User: The target is the ribosomal subunit interface protein from Marinicella.

Target sequence: MQIQVNTDHHVKGGDLLKQHVEDLLNGSLNNFKDEVTRIEVYVADENSHKGGDDDLRCTMEARIRGLKPIAVTHHAENIHAAIDGATDRMVRSVRKTVEKRREV

Starting binder sequence: SADRLSPETRAEVRRRAREMARELSREFGDVEVVESPNGDLQLRLRDDSGGYPLEAAVIYLMVAEGMSPEEALAAARRSLVPYLRRLRRAQ

The two are predicted to dock like this:
């Protein structure tokens, strides 16, 4: 499974953030590693001027063998929470789609 | 090029991560500590093939966001608990 992490200029962490995201997605989607070929991750700071709001966004797009891509988005007050929320949404969507295919 | 934690700070983080696993085991059942391929600690439910990268999250929060160890562990825990709840419901 290939993982690409893209951040805008305001998002901190560099290699540490990339490593965290890779570890999280590999761990969270391990049951689907034969189906999911690529995940692109986009982390953006929507409103760097505001404090305390859900102004960080994480968007993920997964490519799945023989299926349409899945895209999810989650907003949170900090980058780690945005990534965790988007990952949860992705795992739920991938599980639903892949398990439905396996039953047929 | 991220700065790593001092050996003393890393040991404290890892000690607290193991304590957190024991505490969460009371609610979720067998929460275990595992090591990622690069040696960082992760927490998972027994029989789950994946894991939550607790140590990597804490290192990121401390180094990039400037949190204290206590703040970073609390923030990571706030994401870990919903993660574990979702895994239990999916089973």
């Amino acid at each position: 499974m290939q993982i690409q992490v893209n951040t805008d200029h305001h998002v901190k962490g560099g290699d540490l953030l990339k490593q965290h995201v890779e570890d999280l997605l590999n761990g969270s989607l391990n049951n689907f590693k034969d189906e999911v070929t690529r995940i692109e991750v986009y982390v953006a700071d929507e409103n760097s001027h505001k404090g305390g709001d859900d102004d960080l966004r994480c968007t993920m797009e997964a490519r799945i063998r023989g299926l349409k891509p899945i895209a999810v988005t989650h907003h949170a007050e900090n980058i780690h929470a945005a990534i965790d929320g988007a990952t949860d949404r992705m795992v739920r969507s991938v599980r639903k789609t892949v398990e439905k295919r396996r039953e047929v | 090029s991220a700065d790593r934690l001092s050996p003393e700070t890393r040991a404290e983080v890892r000690r607290r991560a193991r304590e957190m696993a024991r505490e969460l085991s009371r609610e979720f059942g067998d929460v275990e500590v595992v090591e990622s391929p690069n040696g960082d600690l992760q927490l998972r439910l027994r029989d789950d093939s994946g894991g939550y990268p607790l140590e990597a999250a804490v290192i990121y929060l401390m180094v990039a966001e400037g949190m204290s160890p206590e703040e970073a562990l609390a923030a990571a825990r706030r994401s870990l608990v919903p993660y574990l709840r979702r895994l239990r419901r999916a089973q």

All structures and binding changes here are computed predictions, not measurements.

Binder residue A57, in helix 2, only grazes the target's H20. Does A57L help or hurt?

Model: It helps greatly in the prediction, and this mutant becomes the baseline. L57 packs against target H20 and H80, probably filling space between the histidines that alanine leaves empty. The gain comes even though binder Y60 loses a hydrogen bond to the target's K12 backbone and binder S79 stops packing on target D84.

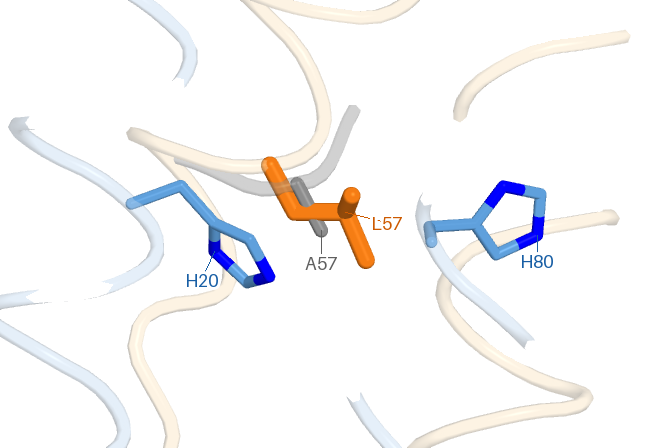
A57L with target H20 and H80; in close-ups, old side chains are gray, new ones orange and target residues blue. Here and below, any dashes link polar atoms that lie close in one sampled model; the description keeps to bonds found in a majority of the models.

User: The binder's loop residue G51 brushes target D23 and G27. Does the G51Q mutant bind more tightly than the baseline?

Model: No, predicted binding is far weaker. Q51 packs on target G27 and forms a backbone hydrogen bond with it, while binder Y83 gains a hydrogen bond to target S28. These contacts don't explain the loss; perhaps the loop needs glycine's flexibility.

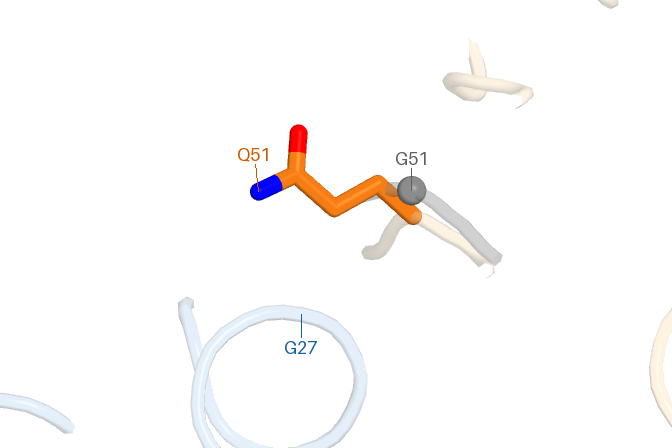
G51Q with target G27.

User: In binder helix 2, L57 packs on target H20 and H80, and Y60 on target G13, L16 and L17. What does L57E + Y60K do to the strength of the complex?

Model: It is predicted to weaken it severely, leaving no reliable binding arrangement. Putting charges into two packed positions is probably costly, though their effects can't be separated.

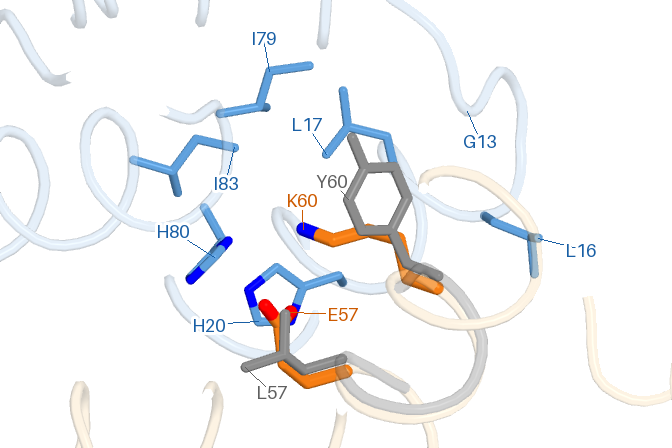
L57E + Y60K overlaid on the baseline pose, with target G13, L16, L17, H20 and H80.

User: Next to Y60, binder L61 rests against target H80. Does the Y60L + L61A mutant still hold on as well?

Model: No, its modelled hold is much poorer, and its placement is uncertain. Both side chains stay nonpolar but shrink, so this surface may need bulk as well as hydrophobicity.

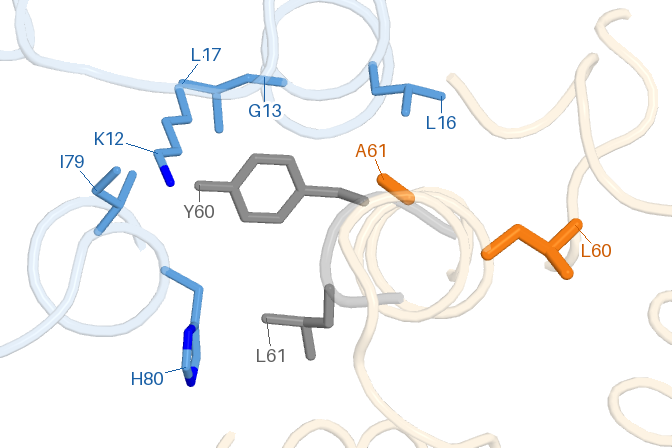
Y60L + L61A overlaid on the baseline pose, with target G13, L16, L17 and H80.

User: Binder D40, on strand 2, lies near the similarly charged target D23, and A75, in helix 3, just reaches target H80. Does D40N + A75E help or hurt?

Model: It helps predicted binding, and both mutations join the baseline. N40 makes no lasting target contact, while E75 packs on target H80 and hydrogen-bonds to it. Relief of charge repulsion, the new bond or both could be responsible.

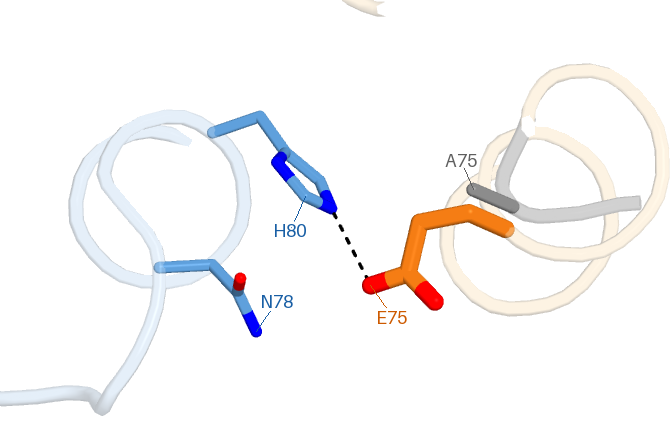
A75E with target N78 and H80.

User: The binder's loop residue S49 hydrogen-bonds to target N30, I59 in helix 2 packs on target L16, and E75 bonds to target H80. Does S49T + I59K + E75K bind more tightly?

Model: No, less tightly, according to the prediction. T49 hydrogen-bonds to target N30 and N31, K59 still packs on L16, and binder S36 gains a bond to target D23. However, K75 touches H80 without the hydrogen bond, and a salt bridge between binder E65 and target K12 disappears. Those losses may outweigh the gains.

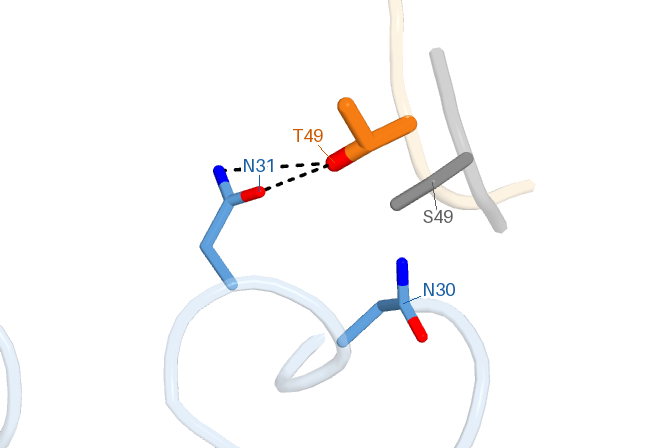
S49T with target N30 and N31.

User: Binder R18, in helix 1, has no stable target contact. The loop's Y52 packs on target L24 and hydrogen-bonds to target D84, and V63 in helix 2 packs on target L16. What does R18E + Y52F + V63E do to the complex?

Model: It weakens the modelled complex. E18 stays out of contact, and F52 and E63 keep the packing, but phenylalanine lacks the hydroxyl that bonds to D84. Binder E65 also loses its salt bridge, and binder R89 comes near the positive target R95. The missing hydroxyl is one plausible cause among several.

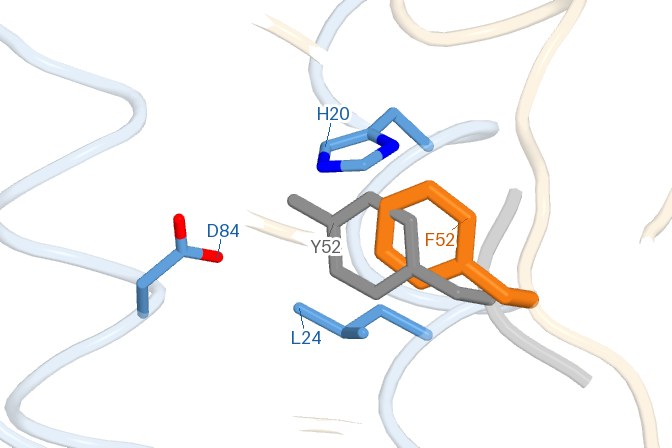
Y52F with target H20, L24 and D84.

User: Binder G51 lightly touches target G27, while L61 and E75 both contact target H80. Does G51E + L61I + E75D hold on as well as the baseline?

Model: No, it is expected to hold far less well, and no dependable pose emerges. Replacing G51 is a suspect, given G51Q, but the shorter aspartate might also fail to reach H80.

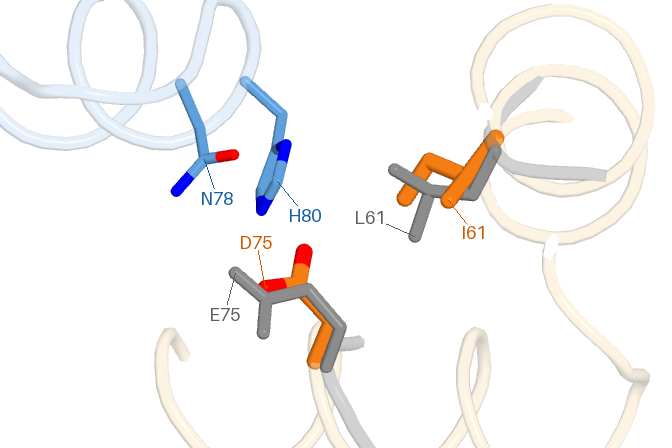
L61I and E75D overlaid on the baseline pose, with target N78 and H80.

User: The binder's loop residue D3 packs on target L16, L61 packs on target H80, and E65 in helix 2 pairs with target K12. Does D3L + L61F + E65L help or hurt?

Model: Neither; predicted binding is about the same, so the baseline stays. F61 still packs on H80, while L3 and L65 only skim their partners. Binder L57 loses its H80 packing, and binder S49 gains a backbone hydrogen bond to target N30. Position 61 seems to accept a ring, and the K12 salt bridge looks dispensable.

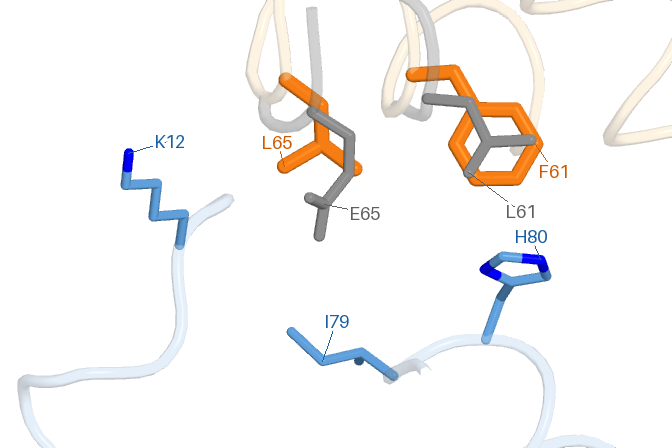
L61F and E65L with target K12, I79 and H80.

User: The binder's loop residue N38 grazes target Q19 and D23, L57 sits against both target histidines, and R86 in helix 3 packs on target D88 and forms a salt bridge with it. Does N38S + L57V + R86A bind more tightly?

Model: No, far less tightly in the prediction, which finds no convincing pose. Valine may be too short to span the histidines, although the other mutations could contribute.

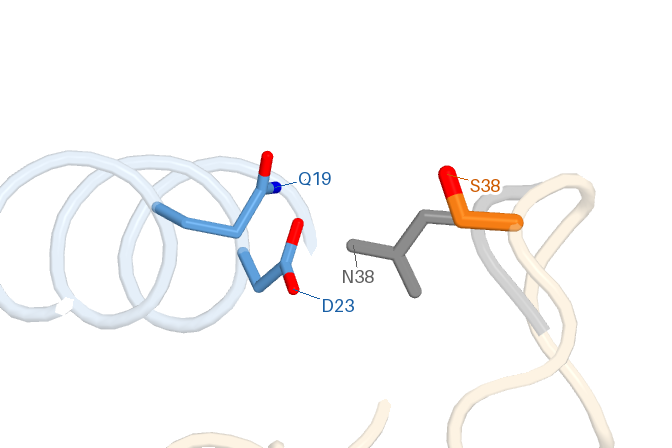
N38S overlaid on the baseline pose, with target Q19 and D23.

User: Binder Y60 covers target G13, L16 and L17, and Y83 makes slight contact with target S28. What does Y60K + Y83F do to the strength of the complex?

Model: It lowers the predicted strength, and the binder sits differently. K60 now packs on target H80 and forms a salt bridge with target D84, while F83 packs on target Q19, H20 and D23. Losing the tyrosine at 60 may release the original pose in favor of a poorer one.

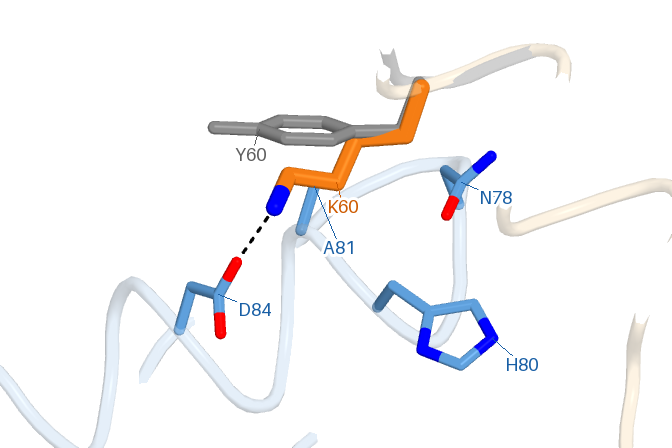
Y60K, with the baseline binder overlaid on the mutant's pose, beside target N78, H80, A81 and D84.

User: With binder L57 against target H20 and H80, and R86 paired with target D88, does L57Y + R86Y still hold on as well?

Model: No, the computed hold is far weaker, with no trustworthy placement. Tyrosine may be too bulky for the space leucine fills, but the simultaneous change at 86 leaves that unproven.

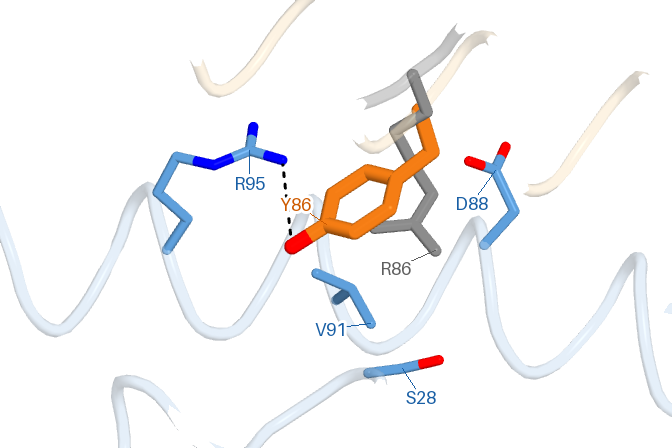
R86Y with target S28, D88, V91 and R95.

User: The binder's loop residue P53 packs on target D23 and L24, L57 meets the two histidines, and Y83 brushes target S28. Does P53M + L57S + Y83Q help or hurt?

Model: It hurts predicted binding badly, and the binder finds no clear position. Serine offers little of leucine's packing surface, and removing proline may loosen the loop. Either could account for it.

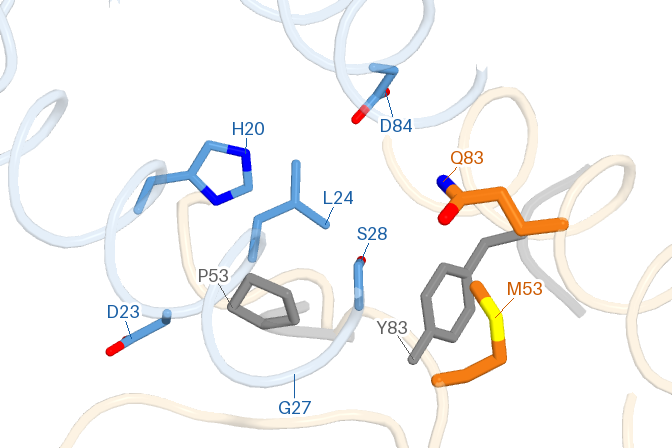
P53M and Y83Q overlaid on the baseline pose, with target D23, L24, G27 and S28.

User: Binder D3 packs on target L16, L61 packs on target H80, and A64 in helix 2 skims target K12 and G13. Does D3N + L61I + A64S bind more tightly than the baseline?

Model: No, it is modelled as binding less tightly. N3 loses steady contact, I61 still packs on H80, and S64 lightly touches target K12, G13 and L16. Binder E65 loses its salt bridge, but that was tolerated with E65L, so the contacts offer no clear explanation.

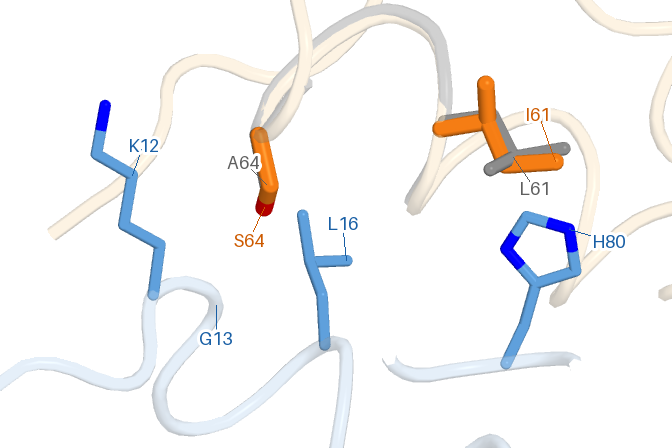
L61I and A64S with target K12, G13, L16 and H80.

User: What does Y60D alone do to the complex, given that the binder's tyrosine lies against target G13, L16 and L17?

Model: It weakens the predicted complex drastically, and no credible pose remains. This single mutation shows that position 60 matters in its own right. A short, charged aspartate probably cannot cover the leucines as an aromatic ring does.

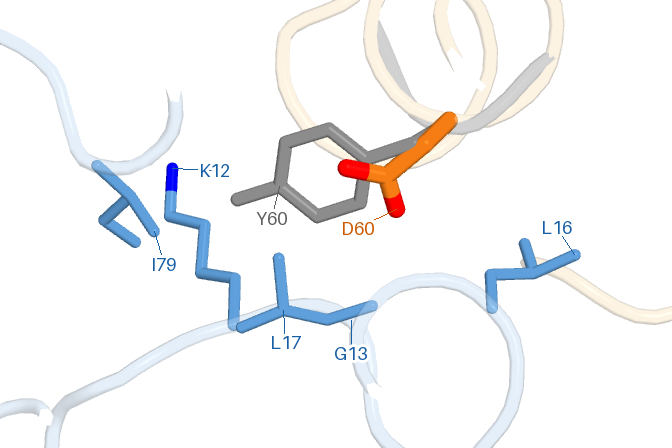
Y60D overlaid on the baseline pose, with target G13, L16 and L17.

User: Binder D3 and I59 both pack on target L16, while the loop's D48 has no persistent target contact. Does D3S + D48A + I59E still hold on as well?

Model: Yes, and even better in the prediction, so all three mutations enter the baseline. S3 and A48 make no steady target contact, E59 keeps the L16 packing, and binder E65 loses its salt bridge. Binder S49 gains packing and a backbone hydrogen bond with target N30. Changing neighboring D48 may help that loop settle, but no mutation can be credited individually.

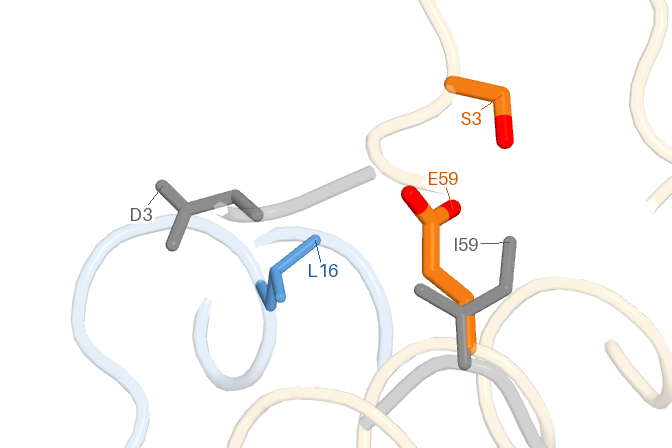
D3S and I59E with target L16.

User: Binder Y52 contacts target L24 and D84, P53 packs on target D23 and L24, and R86 pairs with target D88. Does Y52L + P53Y + R86M help or hurt?

Model: It hurts greatly in the model, leaving the pose unresolved. The mutant gives up a hydrogen-bonding hydroxyl, a rigid proline and a positive charge together, so the cause is uncertain.

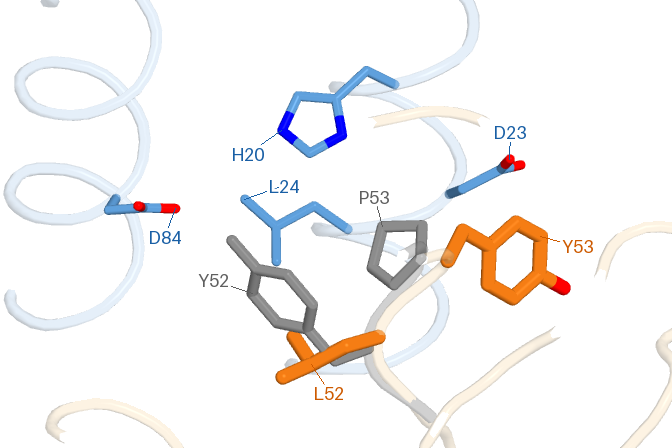
Y52L and P53Y overlaid on the baseline pose, with target D23, L24 and D84.

User: Binder R86 packs on target D88 and makes a salt bridge with it. Does R86G alone bind more tightly?

Model: No, predicted binding is about as tight, and the baseline stays. G86 has no steady target contact, while binder E65 regains its salt bridge with target K12. The D88 pairing appears optional, which suggests that the earlier losses involving R86 came mainly from the accompanying mutations.

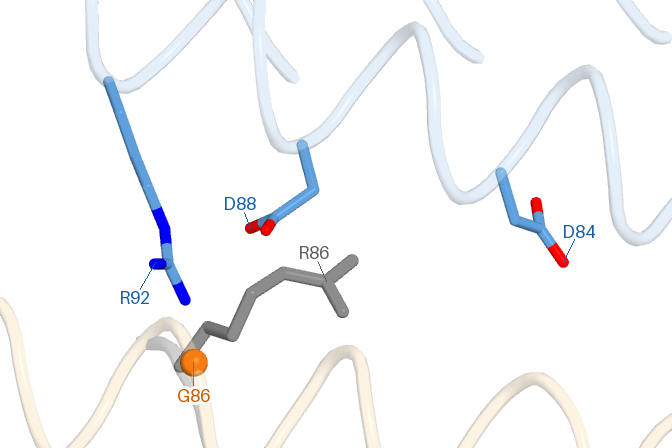
R86G with target D84, D88 and R92.

User: Which design is best overall, and what does this target want from a binder?

Model: The best carries D3S + D40N + D48A + A57L + I59E + A75E. It is predicted to bind far better than the start, with a confidently modelled interface.

Final sequence: SASRLSPETRAEVRRRAREMARELSREFGDVEVVESPNGNLQLRLRDASGGYPLEALVEYLMVAEGMSPEEALAEARRSLVPYLRRLRRAQ

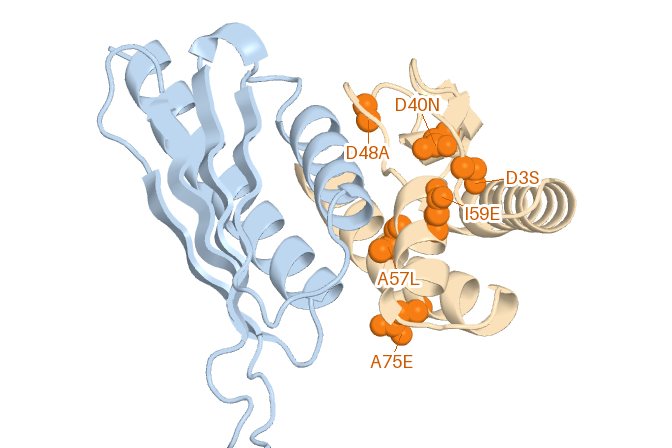
The final complex, with the target pale blue, the binder pale orange and side chains that differ from the start as orange spheres.

The predictions favor close packing from binder helix 2: leucine at 57 against target H20 and H80, and tyrosine at 60 over target G13, L16 and L17. These have the clearest support, from single mutations. Position 61 seems to take leucine or phenylalanine against H80.

Around that core, with evidence mostly from combined mutations, they favor glutamate at binder 75 bonding to target H80 and a neutral residue at 40 near target D23. In the binder loop, they favor keeping S49 against target N30 and N31, G51 unchanged, Y52 bonded to target D84, and P53 against target D23 and L24. The salt bridges to target K12 and D88 appear optional.

The predictions argue against shrinking or charging binder position 60, replacing G51, or exchanging L57 for something smaller, charged or much bulkier.